Binding a CopY family transcriptional regulator with a minibinder

How do you hold on to a surface where acidic, basic, polar and greasy side chains all sit close together? That is the problem posed by this site on a CopY family transcriptional regulator from Actinomycetes. We approach it by comparing variants of a 90-residue minibinder. No binding experiment lies behind any of this: the structures and the outcomes are all computed predictions.

Here is the target, which may be one domain of the full protein: MRIRGFGELEAVIMDRVWSRRSQTPVTVRDICEELCAERQIAYTTVMSTMDNLHTKGWLARIRDGKAYRYWPTLTREQHSARLMCEALDGGGQAEVVLGYFLEQIGPDRSARLRTVLSRRGRSKQSKGPRASDDTAGAESLG

And here is the starting design: GISLEGFEKVAIKGAEYFTAVYARLVSDTEVRLVFENKEGIKFAAYYNAEDMSLMLKPDKHPELIDEYVFDEMKEIAKQVHAEMVKEANQ

Folding the sequences together gives this model.
């Protein structure tokens, strides 16, 4: 089951692009050389698929001589987060969907998620609500 | 070999590298094309208007199609699809 929203070859290509170190743009030839070591695939098929990924907005590119150099528009994590948001937008009541999500990811991931959310909420607690009263003059601030 | 059953000759304009010489409307969103260069080398192709994708069948001459040539072929396929859909709705 695909969760990433890509066709089979698209997913393989994006995984290779996301797994490369740094911001170095890649060419169709770079990707084709990696894939041809493992499977029978034509250069023009890789080229067409990378062009399609660019058309869909998952790869950016620039012309460099007679070839394009590509890089991902989002990190792997940013892409996953966008898919989660799209599923929430189209999946009924968000609170119900999120409830099932927490069940399905299991207790270890749920606990880690709660930790992440607690850390983001800590900045609100350290400042307190200034709009209501700076005149409270109490230990509640700070 | 390419089977041309059901293909129509198309009007070919402005192509520097490959022109579309035949096309077949497969559905409202799908066109099969045959491209040809000045030396008579042909590529079969499949254009899908839903995602604006062009797929070329594997060929013995991959060196003839760099990414700029591919861009030109894709624009031609887009135009051919639009023309064929317009004629089919006439």
């Amino acid at each position: 089951m695909r969760i990433r929203g890509f066709g089979e070859l698209e997913a393989v290509i994006m995984d290779r692009v996301w797994s490369r170190r740094s911001q170095t743009p890649v060419t169709v030839r770079d990707i084709c050389e990696e894939l041809c070591a493992e499977r029978q695939i034509a250069y023009t098929t890789v080229m067409s698929t990378m062009d399609n990924l660019h058309t869909k907005g998952w790869l950016a590119r620039i012309r460099d001589g007679k070839a394009y150099r590509y890089w991902p528009t989002l990190t792997r994590e940013q892409h996953s987060a966008r898919l989660m948001c799209e599923a929430l937008d189209g999946g009924g009541q968000a609170e119900v969907v999120l409830g099932y999500f927490l069940e399905q990811i299991g207790p270890d991931r749920s606990a880690r998620l709660r930790t992440v959310l607690s850390r983001r909420g800590r900045s609100k607690q350290s400042k307190g609500p200034r709009a209501s009263d700076d005149t409270a003059g109490a230990e509640s601030l700070g | 070999g390419i089977s041309l059953e059901g293909f129509e000759k198309v009007a070919i304009k402005g192509a520097e590298y490959f022109t579309a010489v035949y096309a077949r409307l497969v559905s409202d969103t799908e066109v099969r094309l045959v491209f040809e260069n000045k030396e008579g080398i042909k590529f079969a192709a499949y254009y899908n208007a839903e995602d604006m994708s062009l797929m070329l069948k594997p060929d013995k001459h991959p060196e003839l199609i760099d990414e700029y040539v591919f861009d030109e072929m894709k624009e031609i396929a887009k135009q051919v699809h639009a023309e064929m859909v317009k004629e089919a709705n006439q």

At the start, the binder's fourth strand lies along the target's helical residues T44, S48 and N52. The binder's first helix faces target M47, D51 and T55, and reaches R61, R63 and Y68 on the target's strands. Every edit is made in the binder.

1. If I have to sum up the prediction for L54F in two words, they are "far better". In the fourth strand, the binder's leucine only grazes target S48 and N52. With phenylalanine there, the backbone at this position hydrogen-bonds to target N52. Since the bond comes from the backbone, my inference is that the ring helps indirectly, perhaps by seating the strand. We carry L54F forward.

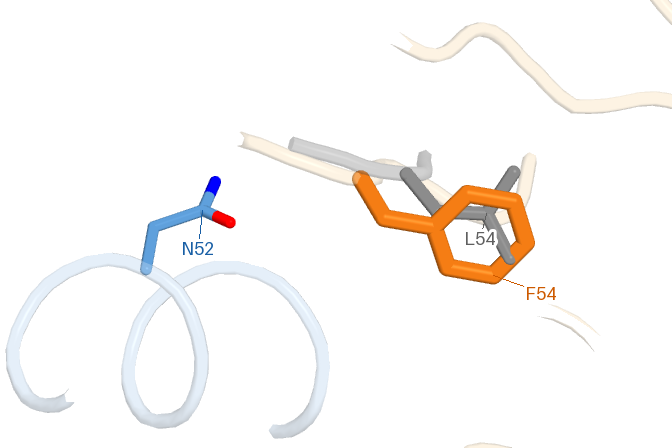
L54F is shown beside target N52, with the old side chain in gray, the new one in orange and the target in blue. These views use one predicted model apiece and draw its polar contacts as dashes; some don't hold up in repeat predictions, and the text doesn't count them.

2. With S53E introduced, the predicted affinity falls far below that of the best design so far. The binder's small serine rests against target N52, whereas the glutamate variant cannot be placed reliably on the target. A longer, charged side chain may be hard to accommodate on this strand, though we have no dependable contacts to check that against. Serine stays.

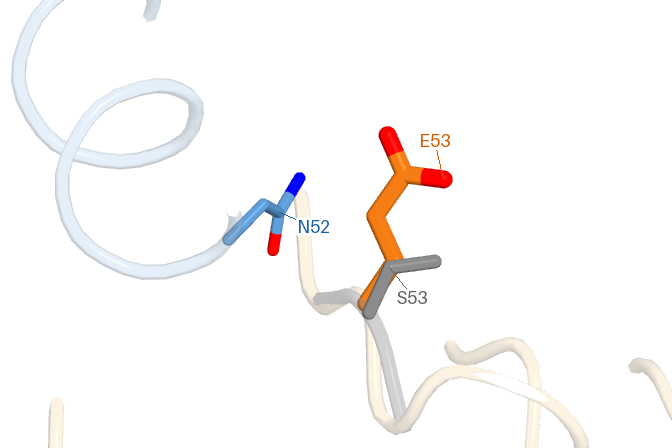
S53E appears near target N52, with the variant laid onto the earlier design's pose.

3. Swapped into the best design so far, K74I severely impairs modelled binding. This lysine, on the binder's first helix, makes a salt bridge with target D51 and a hydrogen bond to target T55. An isoleucine side chain can do neither, which plausibly explains why no trustworthy arrangement of the complex emerges. We keep the lysine.

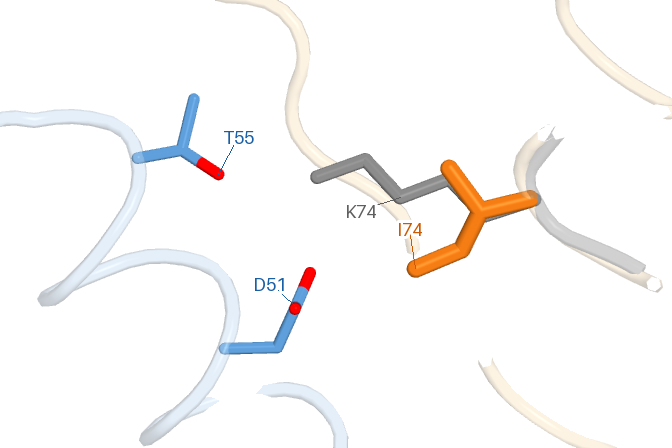
K74I is shown with target D51 and T55.

4. The Y68D substitution enhances predicted affinity. The tyrosine on the binder's helix leans on target R63 and hydrogen-bonds to the backbone of target G65; aspartate instead forms a salt bridge with that arginine. Nearby, binder I65 moves from target M47 to T44, and binder E67 also loses touch with that methionine. Pairing the arginine's charge appears to be worth more than what is given up, and Y68D is carried forward.

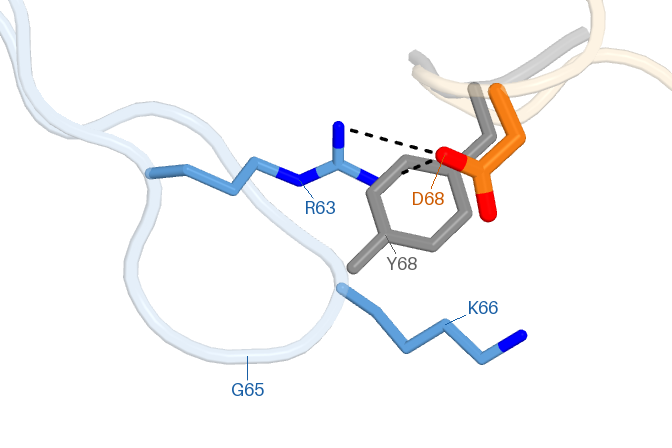
Y68D is shown with target R63, G65 and K66.

5. Note that D59L is expected to leave the complex about as strong as before. The binder's loop aspartate just brushes target T44, while leucine settles against it. The backbones of binder L56 and K57 gain hydrogen bonds to that threonine, and binder P62 meets target Y43, but binder I65 loses its contact with target T44. Added contacts need not bring a net gain, and the edit is left behind.

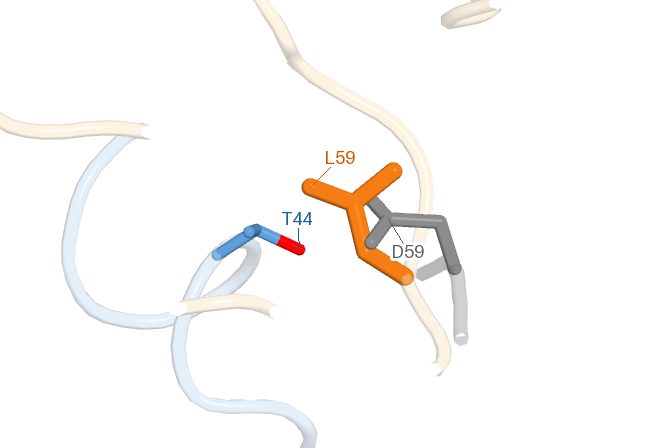
D59L is shown next to target T44.

6. In a word, the prediction for D51S/M55K is "worse". The binder's loop residue D51 lies against target K56, whereas serine only skims target T55. On the binder's strand, M55 rests on target S48, which lysine scarcely reaches. Either loosened contact could be responsible, as could making the binder more positive near a target lysine. We cannot separate the edits, and we keep neither.

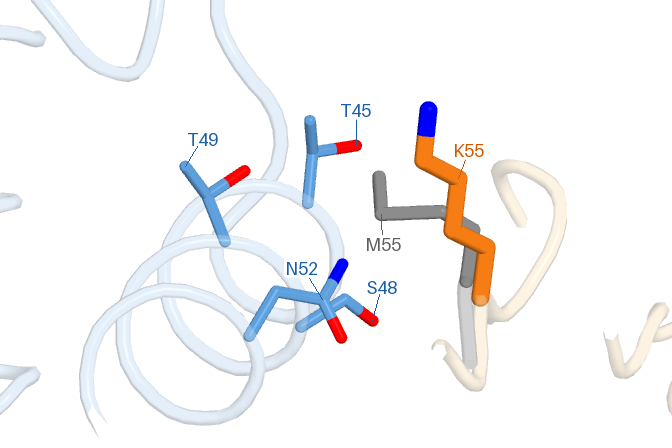
M55K is shown with target T45, S48, T49 and N52.

7. With F54R/L56M in place, computed affinity drops sharply. Beforehand, binder F54 and L56 make backbone hydrogen bonds to target N52 and S48 respectively, and the leucine also presses against target T44. Afterwards, the binder has no well-defined position. The pair may disturb how the strand lies along the target's helix, but neither edit can be blamed alone. Both are set aside.

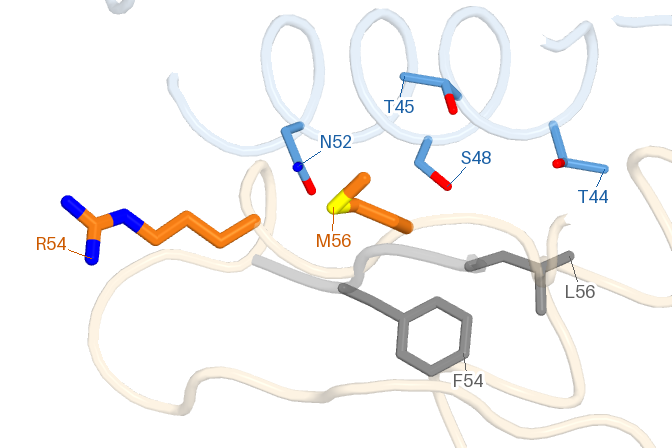
F54R/L56M is overlaid on the earlier design's pose, beside target T44, T45, S48 and N52.

8. Put into the best design so far, E67K greatly impairs predicted binding. The glutamate on the binder's helix sits against target A67 and Y68, and with lysine the modelled placement becomes unreliable. This part of the target carries R61, R63 and K66, so repulsion of the new positive charge is a reasonable inference. The edit is dropped.

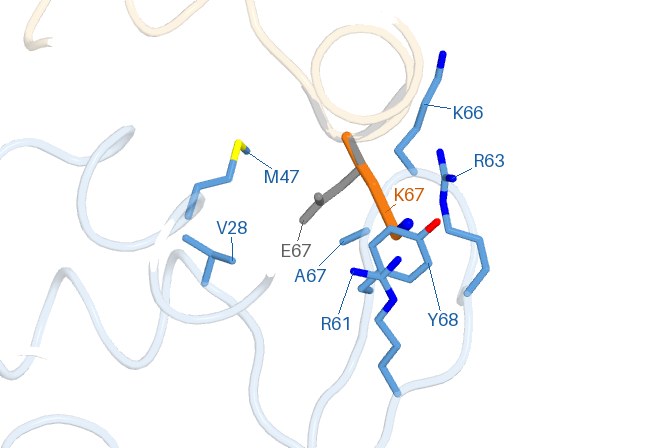
E67K is laid onto the earlier design's pose, among target V28, M47, R61, R63, K66, A67 and Y68.

9. The K74Q substitution reduces computed affinity. Glutamine still hydrogen-bonds to target D51, but the lysine's salt bridge and its bond to target T55 are gone. A new backbone hydrogen bond from binder L56 to target T44 does not make up the difference. The loss is milder than with isoleucine, suggesting that glutamine does part of the lysine's job. Lysine remains.

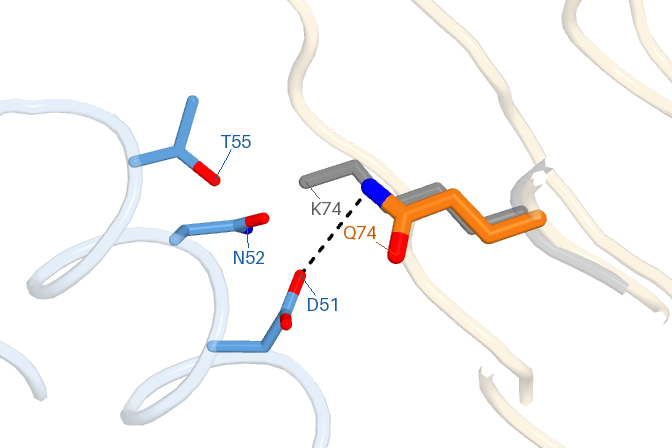
K74Q is shown with target D51, N52 and T55.

10. Notice that E67D is expected to leave the strength of the complex essentially unchanged. Where glutamate touches target A67 and Y68, the shorter aspartate lets go of the alanine, stays against the tyrosine and hydrogen-bonds to its backbone. With the negative charge preserved, this looks like an even trade, and the best design so far stands.

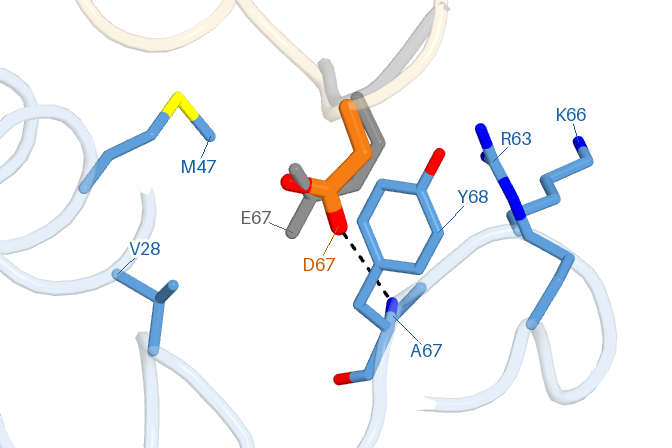
E67D is shown with target V28, M47, R63, K66, A67 and Y68.

11. If I have to sum up the computed effect of S53N in a word, it is "neutral". Asparagine keeps the serine's contact with target N52 and adds a hydrogen bond to it, while the backbone of binder L56 gains one to target T44. These bonds bring no evident advantage. Taken with S53E, this suggests that the position tolerates compact, uncharged polar residues. We stay with serine.

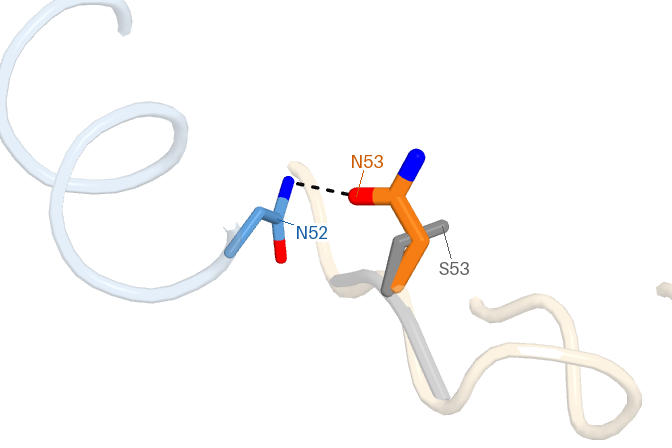
S53N is shown beside target N52.

12. With E67F introduced, modelled affinity falls. The ring keeps the glutamate's contacts with target A67 and Y68 and extends to target V28 and M47. Binder K57 gains a backbone hydrogen bond to target T44, and binder P62 and I65 meet target Y43 and M47 respectively. However, binder D71 loses its salt bridge with target R63 and its packing against target Y68. Those losses may outweigh what this ring adds, and we do not keep it.

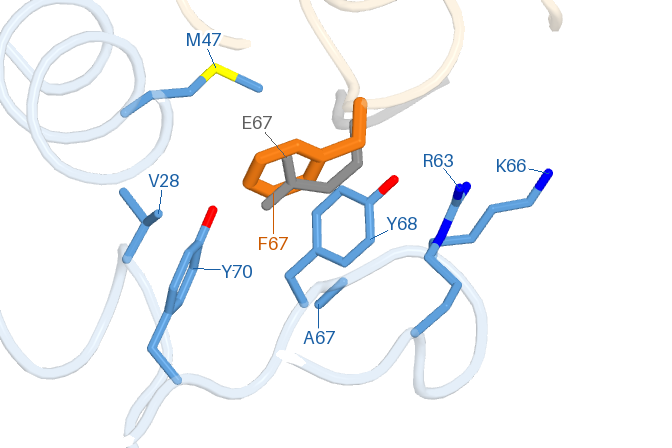
E67F is shown among target V28, M47, R63, K66, A67, Y68 and Y70.

13. Swapped into the best design so far, D59T/E67W boosts predicted binding. The loop threonine, like the aspartate before it, hardly meets target T44. Tryptophan keeps the contacts with target A67 and Y68 and spreads over target V28, M47, D51 and Y70. Binder L56 and K57 gain backbone hydrogen bonds to target T44, and binder I65 returns from that threonine to target M47. Binder D71 suffers the same losses as with E67F, so perhaps the larger ring covers enough surface to repay them, although the loop edit may also contribute. Both are carried forward.

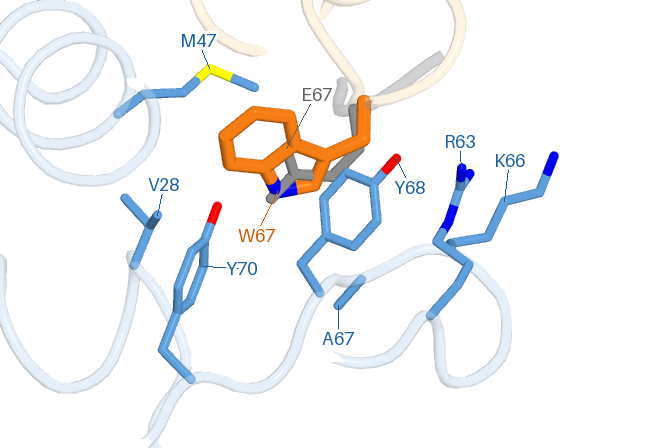
E67W is shown among target V28, M47, R63, K66, A67, Y68 and Y70.

14. The K74H substitution greatly reduces predicted affinity. The lysine's links to target D51 and T55 vanish, histidine finds no lasting partner on the target, and the binder shifts position. Histidine is shorter and mostly uncharged at neutral pH, so it probably lacks both the reach and the charge for this spot. It is not retained.

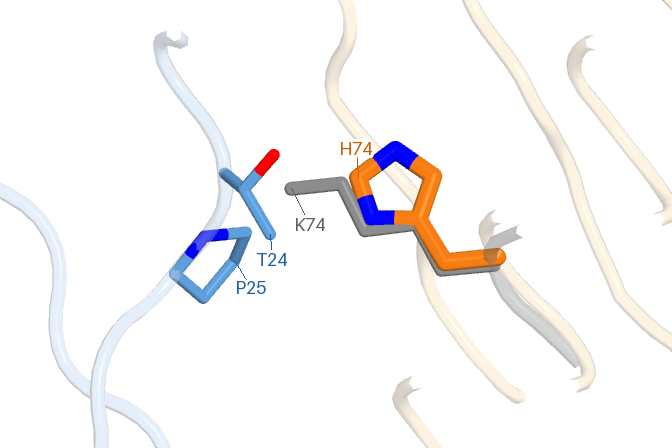
K74H is shown with target T24 and P25, with the old binder laid onto the new pose.

15. Note that K74T is expected to weaken the complex severely. In place of an interface where lysine engages target D51 and T55, we get no dependable binding geometry. Threonine is polar, but presumably too short to reach the target's aspartate as glutamine does. Again, lysine stays.

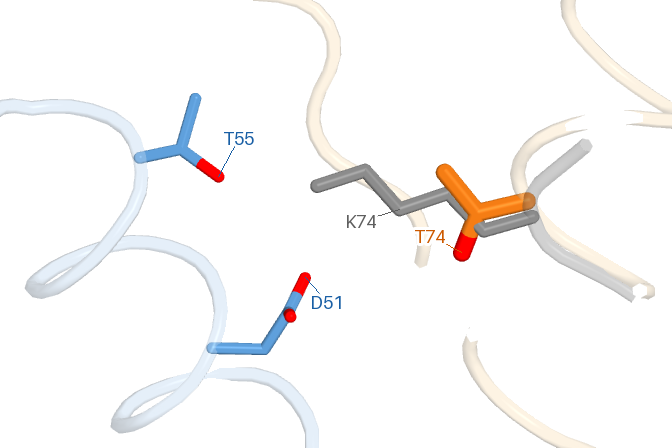
K74T is overlaid on the earlier design's pose, near target D51 and T55.

16. Summed up briefly, the prediction for W67R is "far worse". Tryptophan covers the target patch around V28, M47, Y68 and Y70, while the arginine variant has no convincing docked arrangement. It gives up the broad ring and brings a positive charge toward target R61, R63 and K66. That echoes E67K and supports the idea of repulsion. We keep tryptophan.

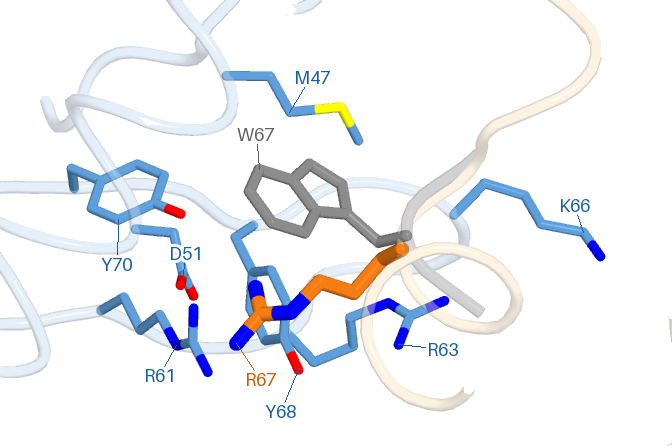
W67R is laid onto the earlier design's pose, among target M47, D51, R61, R63, K66, Y68 and Y70.

17. With M52N/W67V introduced, computed affinity holds about steady. The binder's strand methionine only grazes target N52 and T55, whereas asparagine rests against that threonine. Valine gives up the tryptophan's reach but touches target R63, K66, A67 and Y68, and its backbone bonds to that of target K66. Binder P62, D66 and D71 gain contacts with target Y43, K66 and Y68 respectively, while binder K74 loses its bond to target T55. The gains seem to balance the losses, though neither edit is seen alone. The pair is not adopted.

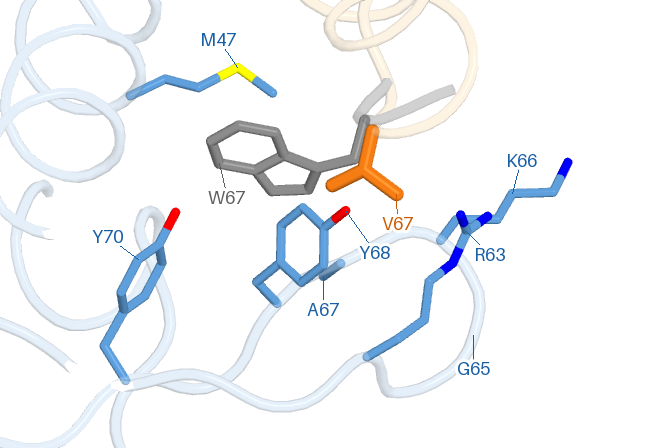
W67V is shown with target M47, R63, G65, K66, A67, Y68 and Y70.

18. Placed in the best design so far, F54T badly impairs modelled binding. Threonine retains the backbone hydrogen bond to target N52, so the local contact does not explain the result. Farther off, binder L56 and K74 lose their hydrogen bonds to target T44 and T55 respectively, even as binder D51 gains a salt bridge with target K56 and binder P62 meets target Y43. I infer that the ring helps align the wider interface. Phenylalanine stays.

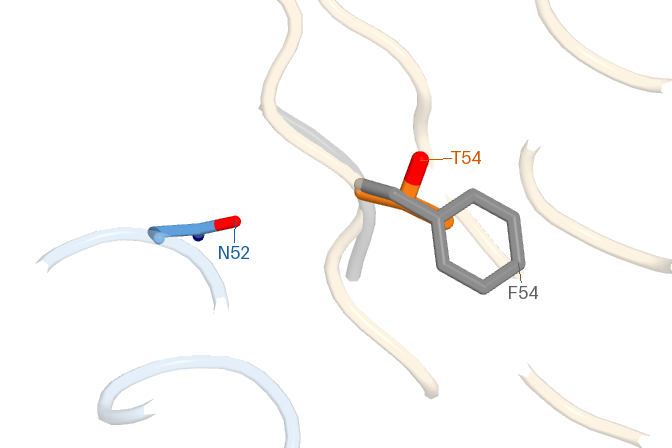
F54T is shown beside target N52.

The best design overall is variant 13, which carries L54F/D59T/E67W/Y68D. It is predicted to bind far better than the start, and its interface is modelled with confidence.

Here is its sequence: GISLEGFEKVAIKGAEYFTAVYARLVSDTEVRLVFENKEGIKFAAYYNAEDMSFMLKPTKHPELIDWDVFDEMKEIAKQVHAEMVKEANQ

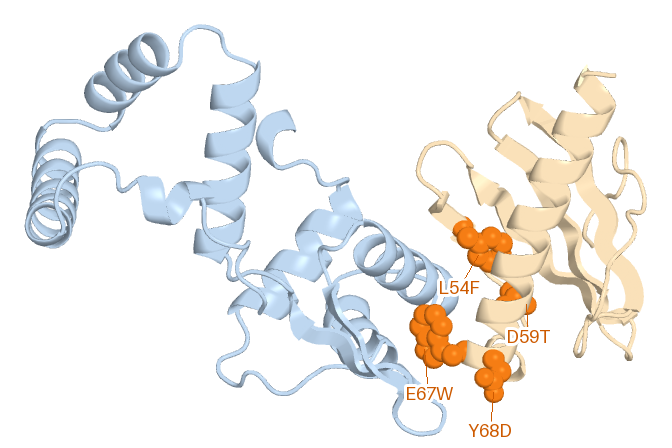
The whole final complex shows the target in pale blue and the binder in pale orange, with the side chains that differ from the start as orange spheres.

So what does this target want? The predictions favor a binder strand and loop whose backbone, at positions 54, 56 and 57, hydrogen-bonds to target N52, S48 and T44. They prefer phenylalanine at binder position 54 by a wide margin over leucine or threonine, and serine or asparagine at 53 over glutamate. Binder M55 and L56 are sensible to retain, although they are only changed alongside other edits.

On the binder's helix, the predictions favor lysine at 74 to engage target D51 and T55, and aspartate at 68 to pair with target R63. Binder F70 lies against target M47, S48 and D51, but no variant tests it. At binder position 67 they favor tryptophan, accompanied by threonine at 59, with valine doing about as well when M52N joins it. Hydrophobicity alone is not enough there, since phenylalanine fares worse than glutamate. Above all, the predictions argue against a positive charge at binder position 67, a glutamate at 53, and giving up either the ring at 54 or the lysine at 74.